Engineer: A tryptophan sits on a strand in the middle of this site. What protein is it part of, and what is set against it?

Analyst: The target is the ribosomal silencing factor RsfS from Bacteroidota, facing a 63-residue helical minibinder. Every structure and binding outcome here is a computed prediction, with no affinity measurement behind it.

Engineer: The target reads: MTKQVIPSTAKLRTIIVEALLDKKGCEVITLDLKKLNERPTDYFIIAHGESTTQVKALADNVEKEAVENGMKPLHVEGVKNSEWIIMDFADVMVHIFHREKRDFYQLEELWNDAKVAEHSDKPKKVKK

The starting binder reads: PSKEELLARIRQMLADALRYRSAVPSVFLIVENAGKNSRDPDFRRAVEEILAYYRGEYAKLQQ

Folding the sequences together gives this model.
């Protein structure tokens, strides 16, 4: 007798981040909200694309990889215009913005006390 | 941020979404989840009052 094994929140976050980076998601970050009293969930994963087509492709790849690992999103919002797609995985919410809308809304500033993990390439340190 | 600061930012985000017709369903969704998942009943009630107001404003814009 076999049950579908639902990935842990930690594994799900890794699957999502890797799916975003695989399709060249920009400025991929994770906000850990667990210590905040007024939080919408435990984790945000935030990224952007440079076009609405890329935003849609990012969301499609996240859904594909999550489903292949046994986790279907509970809800997906914003696909029609692909300016800000939200994928609700219960303890994790994925936010995929068009770059202009990320700059405009600055969602990560609403919970600016959260612990931030950055997953995108960064400028390398200058060596001495 | 404080409860009051977060509520002020939520109001501004909804107002901006309606003013510019920008990502309106996604803004409502995140505000709804911020209220729904809060363990502070006063915060939840304040968020529901804000949502009720802006849902009414959005309905006016679609007439």
């Amino acid at each position: 007798m076999t049950k579908q094994v639902i990935p842990s929140t930690a594994k799900l976050r890794t699957i999502i981040v890797e799916a975003l980076l695989d399709k060249k998601g920009c400025e991929v970050i994770t906000l850990d909200l667990k210590k905040l009293n007024e939080r919408p969930t435990d984790y945000f994963i935030i990224a952007h694309g440079e076009s609405t087509t890329q935003v849609k492709a990012l969301a499609d790849n996240v859904e594909k990889e999550a489903v292949e690992n046994g986790m279907k999103p509970l809800h997906v919002e914003g696909v029609k215009n692909s300016e800000w797609i939200i994928m609700d995985f219960a303890d994790v919410m994925v936010h995929i913005f068009h770059r202009e809308k990320r700059d405009f809304y600055q969602l990560e500033e609403l919970w600016n006390d959260a612990k931030v993990a950055e997953h995108s390439d960064k400028p390398k340190k200058v060596k001495k | 941020p404080s409860k009051e600061e977060l509520l002020a930012r939520i109001r501004q985000m909804l107002a901006d979404a309606l003013r510019y017709r920008s990502a309106v369903p996604s803004v409502f969704l995140i505000v709804e989840n911020a209220g729904k998942n809060s363990r502070d009943p006063d915060f939840r009630r304040a968020v529901e009052e804000i949502l009720a107001y802006y849902r009414g404003e959005y309905a006016k814009l679609q007439q």

How do they meet?

Analyst: The binder's second helix lies across the target's strands, near that tryptophan, Trp84. Its first helix meets the target's Phe104, Tyr105 and Leu110. Each round is compared with the template, the best design so far. Substituted residues are always the binder's, and the partners they touch are the target's.

Engineer: Start with S22L and S38R. Ser22 hydrogen-bonds to Lys101 and, through its backbone, Tyr105; Ser38 bonds to Glu38. Is predicted binding tighter or looser?

Analyst: Looser, in the prediction. The binder shifts, Leu22 only grazes Gly78 and Trp84, and Arg38 bonds to the Glu109 backbone. Losing the serines' bonds may matter, but neither substitution can be singled out.

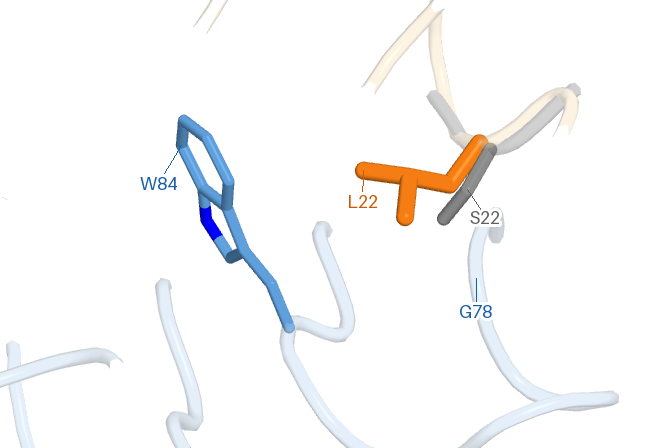
S22L near the target's Gly78 and Trp84, with the old side chain gray, the new one orange and target residues blue. In every panel, a dashed line is a polar contact in that particular model; the description keeps to bonds found in a majority of the models.

Engineer: Val27 rests against Trp84 and Tyr105. Is binding lost with V27F?

Analyst: Yes, predicted binding declines sharply. Phe27 keeps Trp84 but loses Tyr105, and the binder moves. The ring is probably too large for the space between these aromatics.

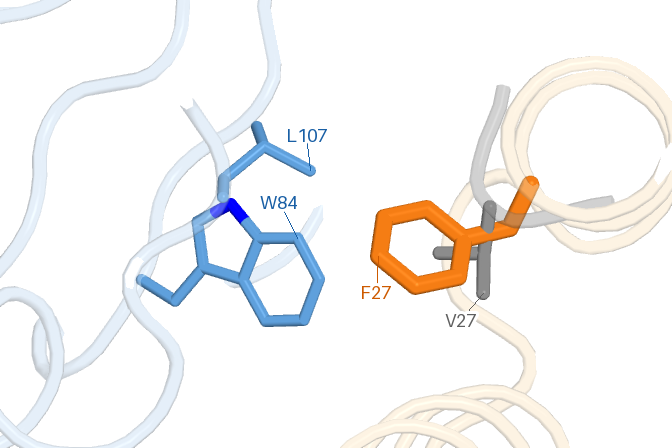
V27F with the target's Trp84 and Leu107.

Engineer: Pro25 touches Glu77. Would P25D be a gain or a loss?

Analyst: Neither one, as modelled. Asp25 finds no lasting partner, suggesting the proline's contact contributes little. The binder also shifts, with its Leu6, Arg9 and Asp16 leaving the target's Glu38, Leu110 and Phe104, so that rearrangement alone need not be costly.

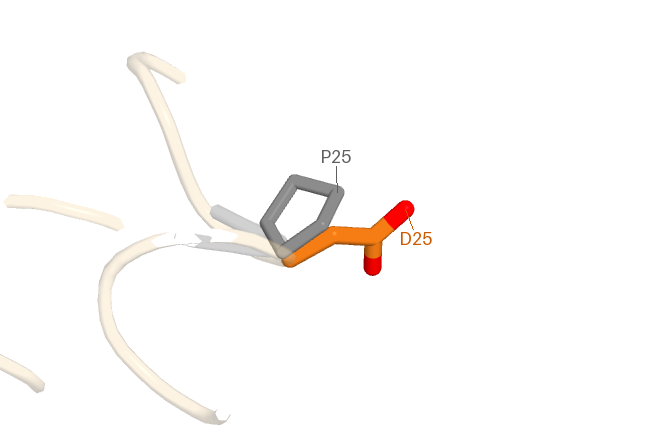
P25D, with no target residue close enough to be drawn.

Engineer: Met13 lies against Tyr105 and Leu110. Is the effect of M13K on predicted affinity positive, negative or null?

Analyst: Strongly negative in the model. Lys13 keeps both partners and bonds to the Tyr105 backbone, but that likely cannot repay the cost of placing a charge among hydrophobic side chains.

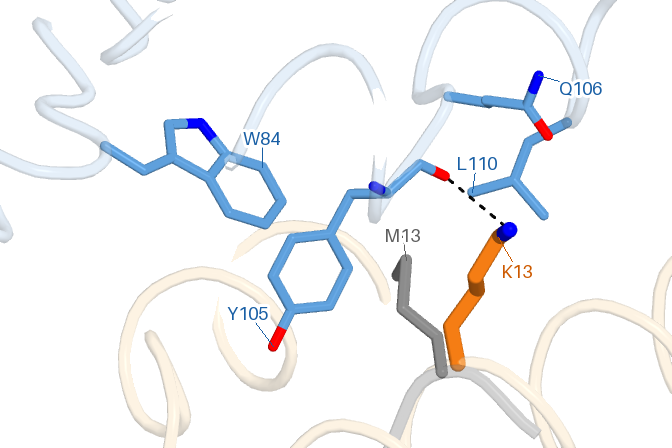
M13K with the target's Trp84, Tyr105, Gln106 and Leu110.

Engineer: Next come S22N and A23W. Ser22 has its bonds to Lys101 and Tyr105, while Ala23 touches Trp84 and makes a backbone bond to Glu83. Tighter or looser?

Analyst: Neither; it is predicted to bind about as well. In a shifted pose, Asn22 merely brushes Gly78, while Trp23 spreads over Glu77, Trp84 and Ile86 and bonds to the Trp84 backbone. The new packing may offset the lost bonds.

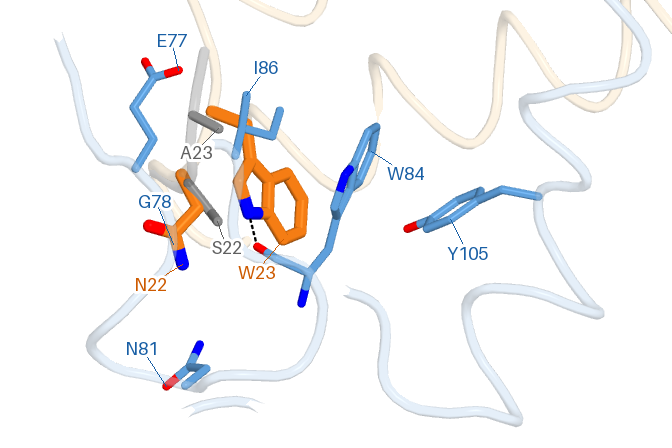
A23W and S22N with target residues including Glu77, Gly78, Trp84 and Ile86.

Engineer: Ala34 scarcely reaches Arg39, Pro40 and Trp111. Does A34S cost any binding?

Analyst: No, predicted binding is preserved. The binder shifts and Ser34 meets Leu110 and Trp111. Serine is close to alanine in size, so it probably buries little extra surface.

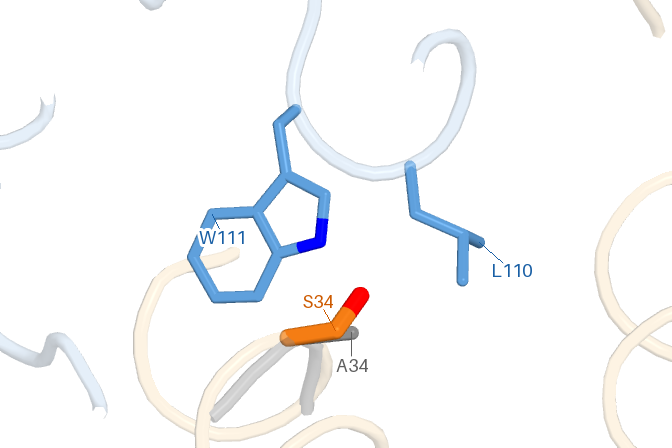
A34S with the target's Leu110 and Trp111.

Engineer: M13V and S38N replace the methionine on Tyr105 and Leu110 and the serine bonded to Glu38. A gain or a loss?

Analyst: A predicted loss. The pose changes, Val13 touches Trp84 and Tyr105 but not Leu110, and Asn38 has no stable partner. Either the shorter hydrophobic reach or the missing bond could be responsible.

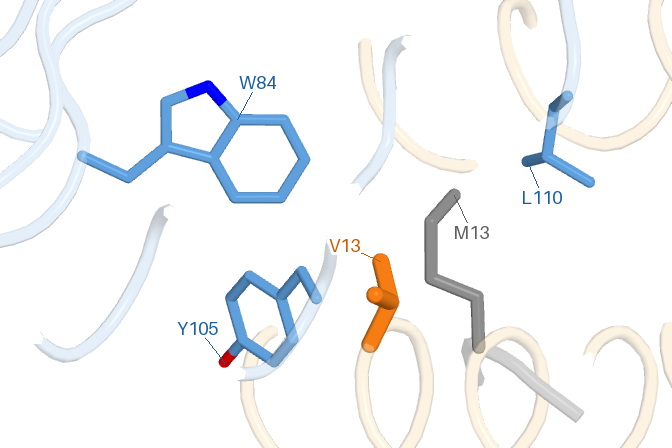
M13V with the target's Trp84, Tyr105 and Leu110.

Engineer: Ile30 nestles among Pro40, Phe44, Trp84, Met93 and His95. Is I30D positive, negative or null?

Analyst: Negative by a wide margin, as computed. The binder moves, and Asp30 has only a hydrogen bond to His95. A carboxylate is expensive to strip of water, and this largely nonpolar pocket probably offers little in return.

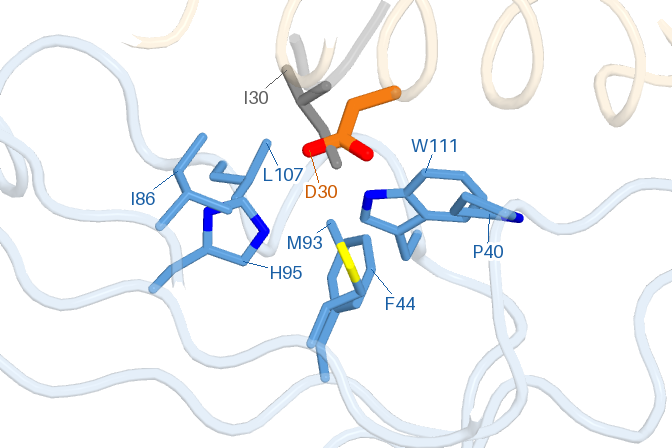
I30D with target residues including Pro40, Phe44, Met93 and His95.

Engineer: P25F and L29A come together. Pro25 touches Glu77, and Leu29 covers His75, Glu77 and Ile86. Does this variant hold more tightly or more loosely?

Analyst: More loosely, the model says. The binder shifts, Phe25 hardly meets Glu77, and Ala29 makes no steady contact. Less of the strand surface is covered, though the contacts don't establish which substitution matters.

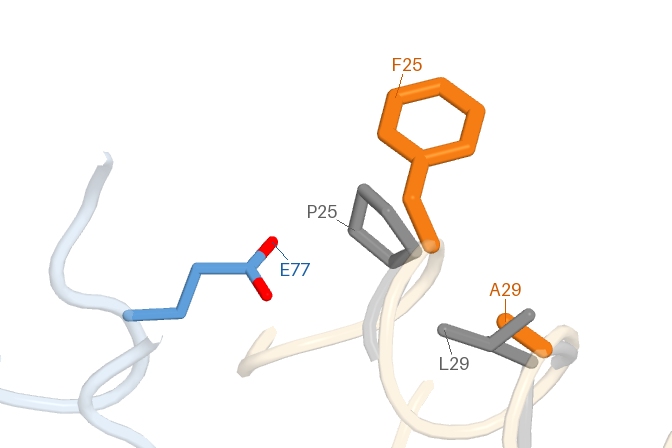
L29A and P25F with the target's Glu77.

Engineer: Pro1 only skims the stretch from Leu110 to Asp113. Is binding lost with P1D?

Analyst: No, it is expected to hold. In a shifted pose, Asp1 lies near the similarly charged Glu109. A chain end is usually mobile and wet, which may soften the repulsion.

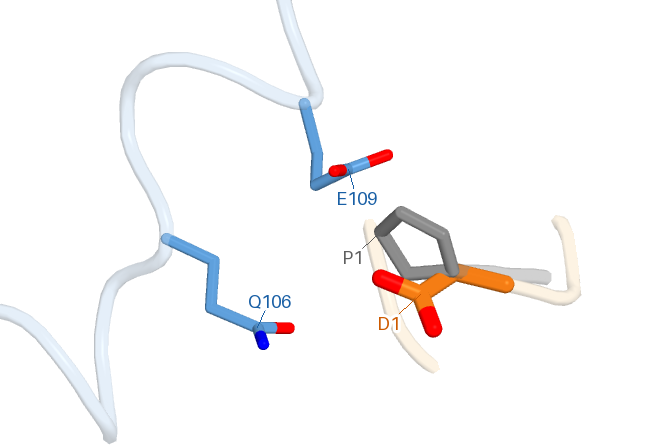
P1D with the target's Gln106 and Glu109.

Engineer: Now L6E with A34K. Leu6 sits against Glu38, Leu110 and Trp111, and Ala34 just reaches Arg39, Pro40 and Trp111. Gain or loss?

Analyst: A loss, by the prediction. The binder shifts and Glu6 retains only Leu110. Lys34 lies on Leu110 and Trp111 and bonds to the Leu110 backbone. Both bring charge to a hydrophobic patch, so either could be at fault.

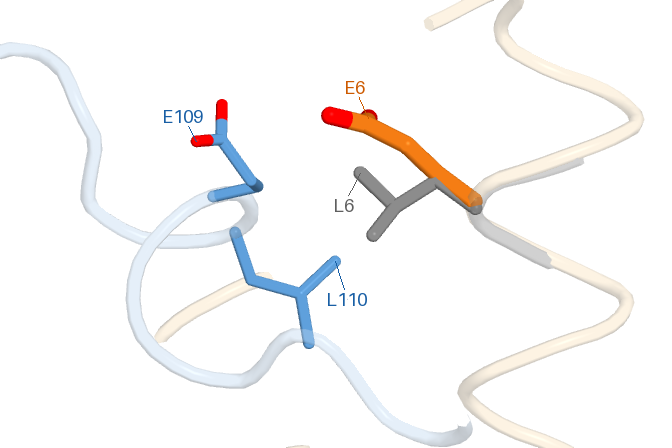
L6E with the target's Glu109 and Leu110.

Engineer: Asp16 leans on Phe104. Is the effect of D16E positive, negative or null?

Analyst: Negative, as modelled. Glu16 still leans on Phe104, with the same charge and one more methylene. The contacts don't explain the decline.

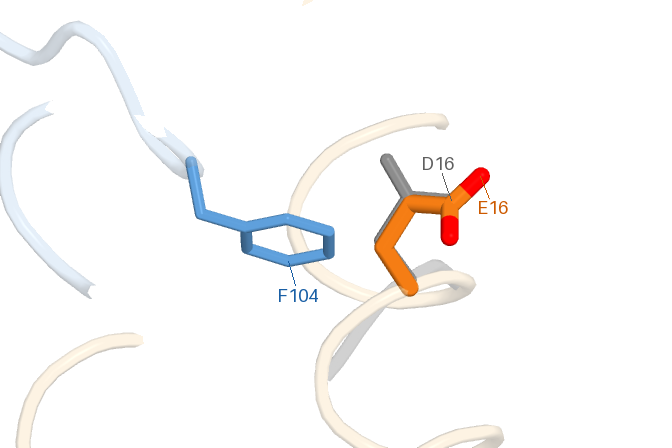
D16E with the target's Phe104.

Engineer: L29D replaces the leucine over His75, Glu77 and Ile86. Is that tighter or looser?

Analyst: Neither; predicted binding is about level. The binder shifts, and Asp29 gives up those partners and only brushes Pro40. This position may be exposed enough to keep a charge in water, and leucine's packing appears dispensable.

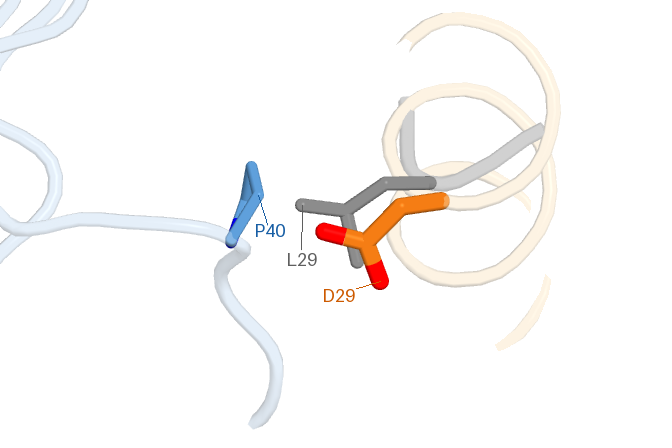
L29D with the target's Pro40.

Engineer: L29Y and I30N change that same leucine, along with the isoleucine among Pro40, Phe44, Trp84, Met93 and His95. Is binding lost?

Analyst: No, it is predicted to improve, and this becomes the template. Tyr29 keeps His75, Glu77 and Ile86 and extends to Asp88, forming a hydrogen bond. Asn30 keeps only Trp84. Tyrosine's reach and hydroxyl are a plausible explanation, but the two substitutions arrive together.

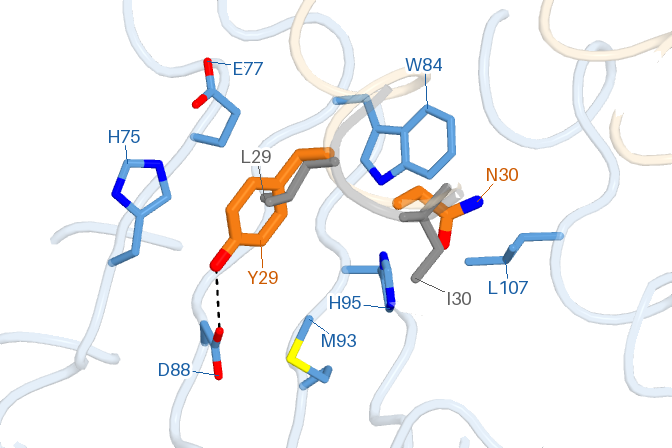
I30N and L29Y with target residues including His75, Glu77, Trp84 and Asp88.

Engineer: On that template, Asn37 touches Pro40 and bonds to its backbone. Would N37R be a gain or a loss?

Analyst: A large predicted loss. Arg37 forms a salt bridge with Asp113, bonds to the Leu110 backbone and meets Trp111, but it leaves Pro40. The binder shifts, and its Leu6 comes off Glu38 and Leu110. The short amide probably secures a position that arginine cannot.

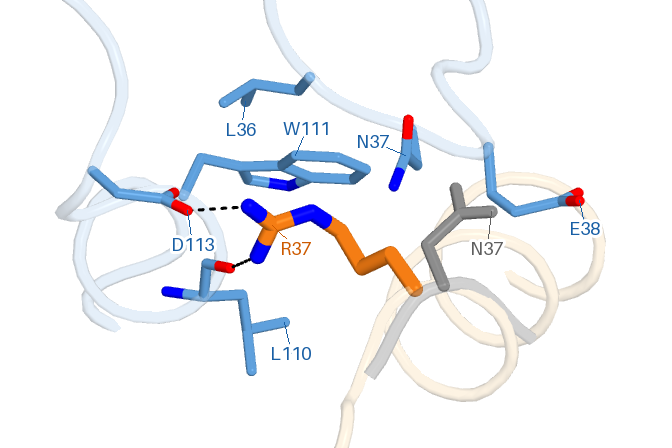
N37R with target residues including Glu38, Leu110, Trp111 and Asp113.

Engineer: Then R9H with D16F. Arg9 lies on Leu110 and bonds to the Glu109 backbone, and Asp16 touches Phe104. Positive, negative or null?

Analyst: Heavily negative in the prediction. His9 keeps Leu110 without the hydrogen bond, and Phe16 stays on Phe104. Histidine may be too short to reach the backbone, but the substitution at 16 could contribute too.

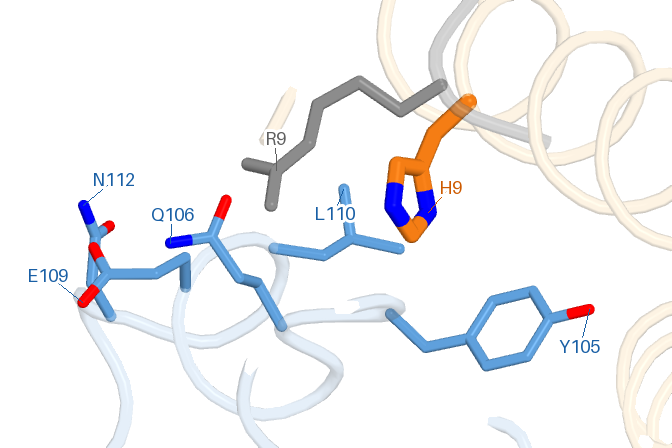
R9H with target residues including Tyr105, Glu109 and Leu110.

Engineer: In this template, Ala34 is at the fringe of Glu38, Pro40 and Trp111. Does A34I bind more tightly or more loosely?

Analyst: More tightly, as computed, so it is carried forward. Ile34 packs against Pro40 and Trp111, and the binder's Lys3 gains a salt bridge with the target's Glu38. A larger nonpolar side chain likely fills a gap that alanine or serine leaves open.

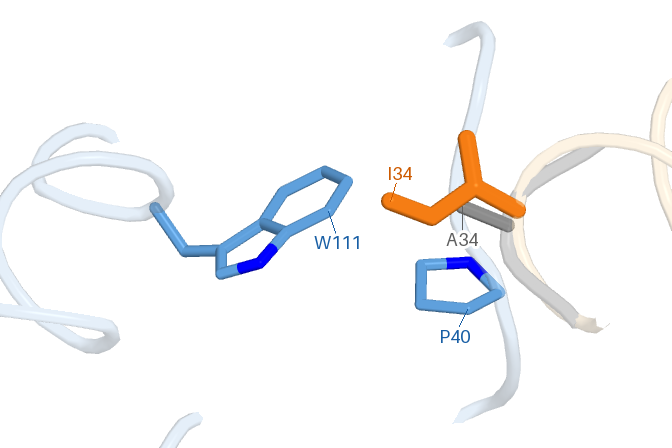
A34I with the target's Pro40 and Trp111.

Engineer: Asn30 touches Trp84. Is binding lost with N30L?

Analyst: No, predicted binding is about the same, and the template keeps Asn30. Leu30 adds Pro40, while the binder's Met13 loses Trp84. The pocket seems to accept either neutral residue, which suggests aspartate's charge is the difficulty there and hints that Tyr29 drives the earlier gain.

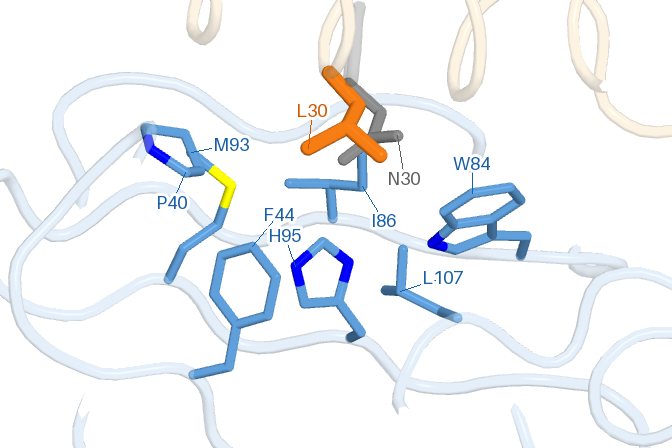
N30L with target residues including Pro40, Phe44, Trp84 and Ile86.

Engineer: Which design is best overall?

Analyst: The one carrying L29Y, I30N and A34I. It is predicted to bind far better than the start, and its modelled interface is confident.

Its sequence is: PSKEELLARIRQMLADALRYRSAVPSVFYNVENIGKNSRDPDFRRAVEEILAYYRGEYAKLQQ

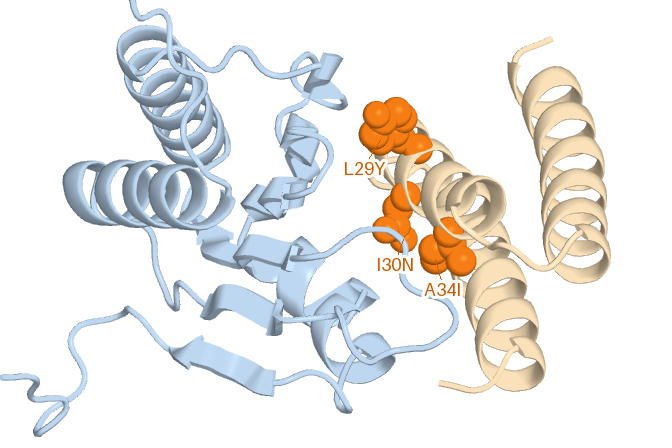
The whole final complex, with the target pale blue, the binder pale orange and the side chains that differ from the start as orange spheres.

Engineer: What does this target want from a binder?

Analyst: The predictions favor nonpolar side chains of fitting size on its hydrophobic surface: the binder's Val27 and Met13 against the target's Trp84 and Tyr105, and Ile34 against the target's Pro40 and Trp111. Position 30 suits a neutral, medium-sized residue.

Around that core, they favor the binder's Tyr29 reaching the target's Asp88, Asn37 holding the target's Pro40 backbone, and aspartate over glutamate at 16. The binder's Leu6, Arg9, Ser22 and Ser38 are reasonable to keep, though they change only in paired substitutions. Positions 1 and 25 tolerate aspartate.

They disfavor lysine at 13, aspartate at 30, a bulky ring at 27 and arginine at 37. A new hydrogen bond or salt bridge is not expected to help when it comes with a buried charge or a displaced anchor.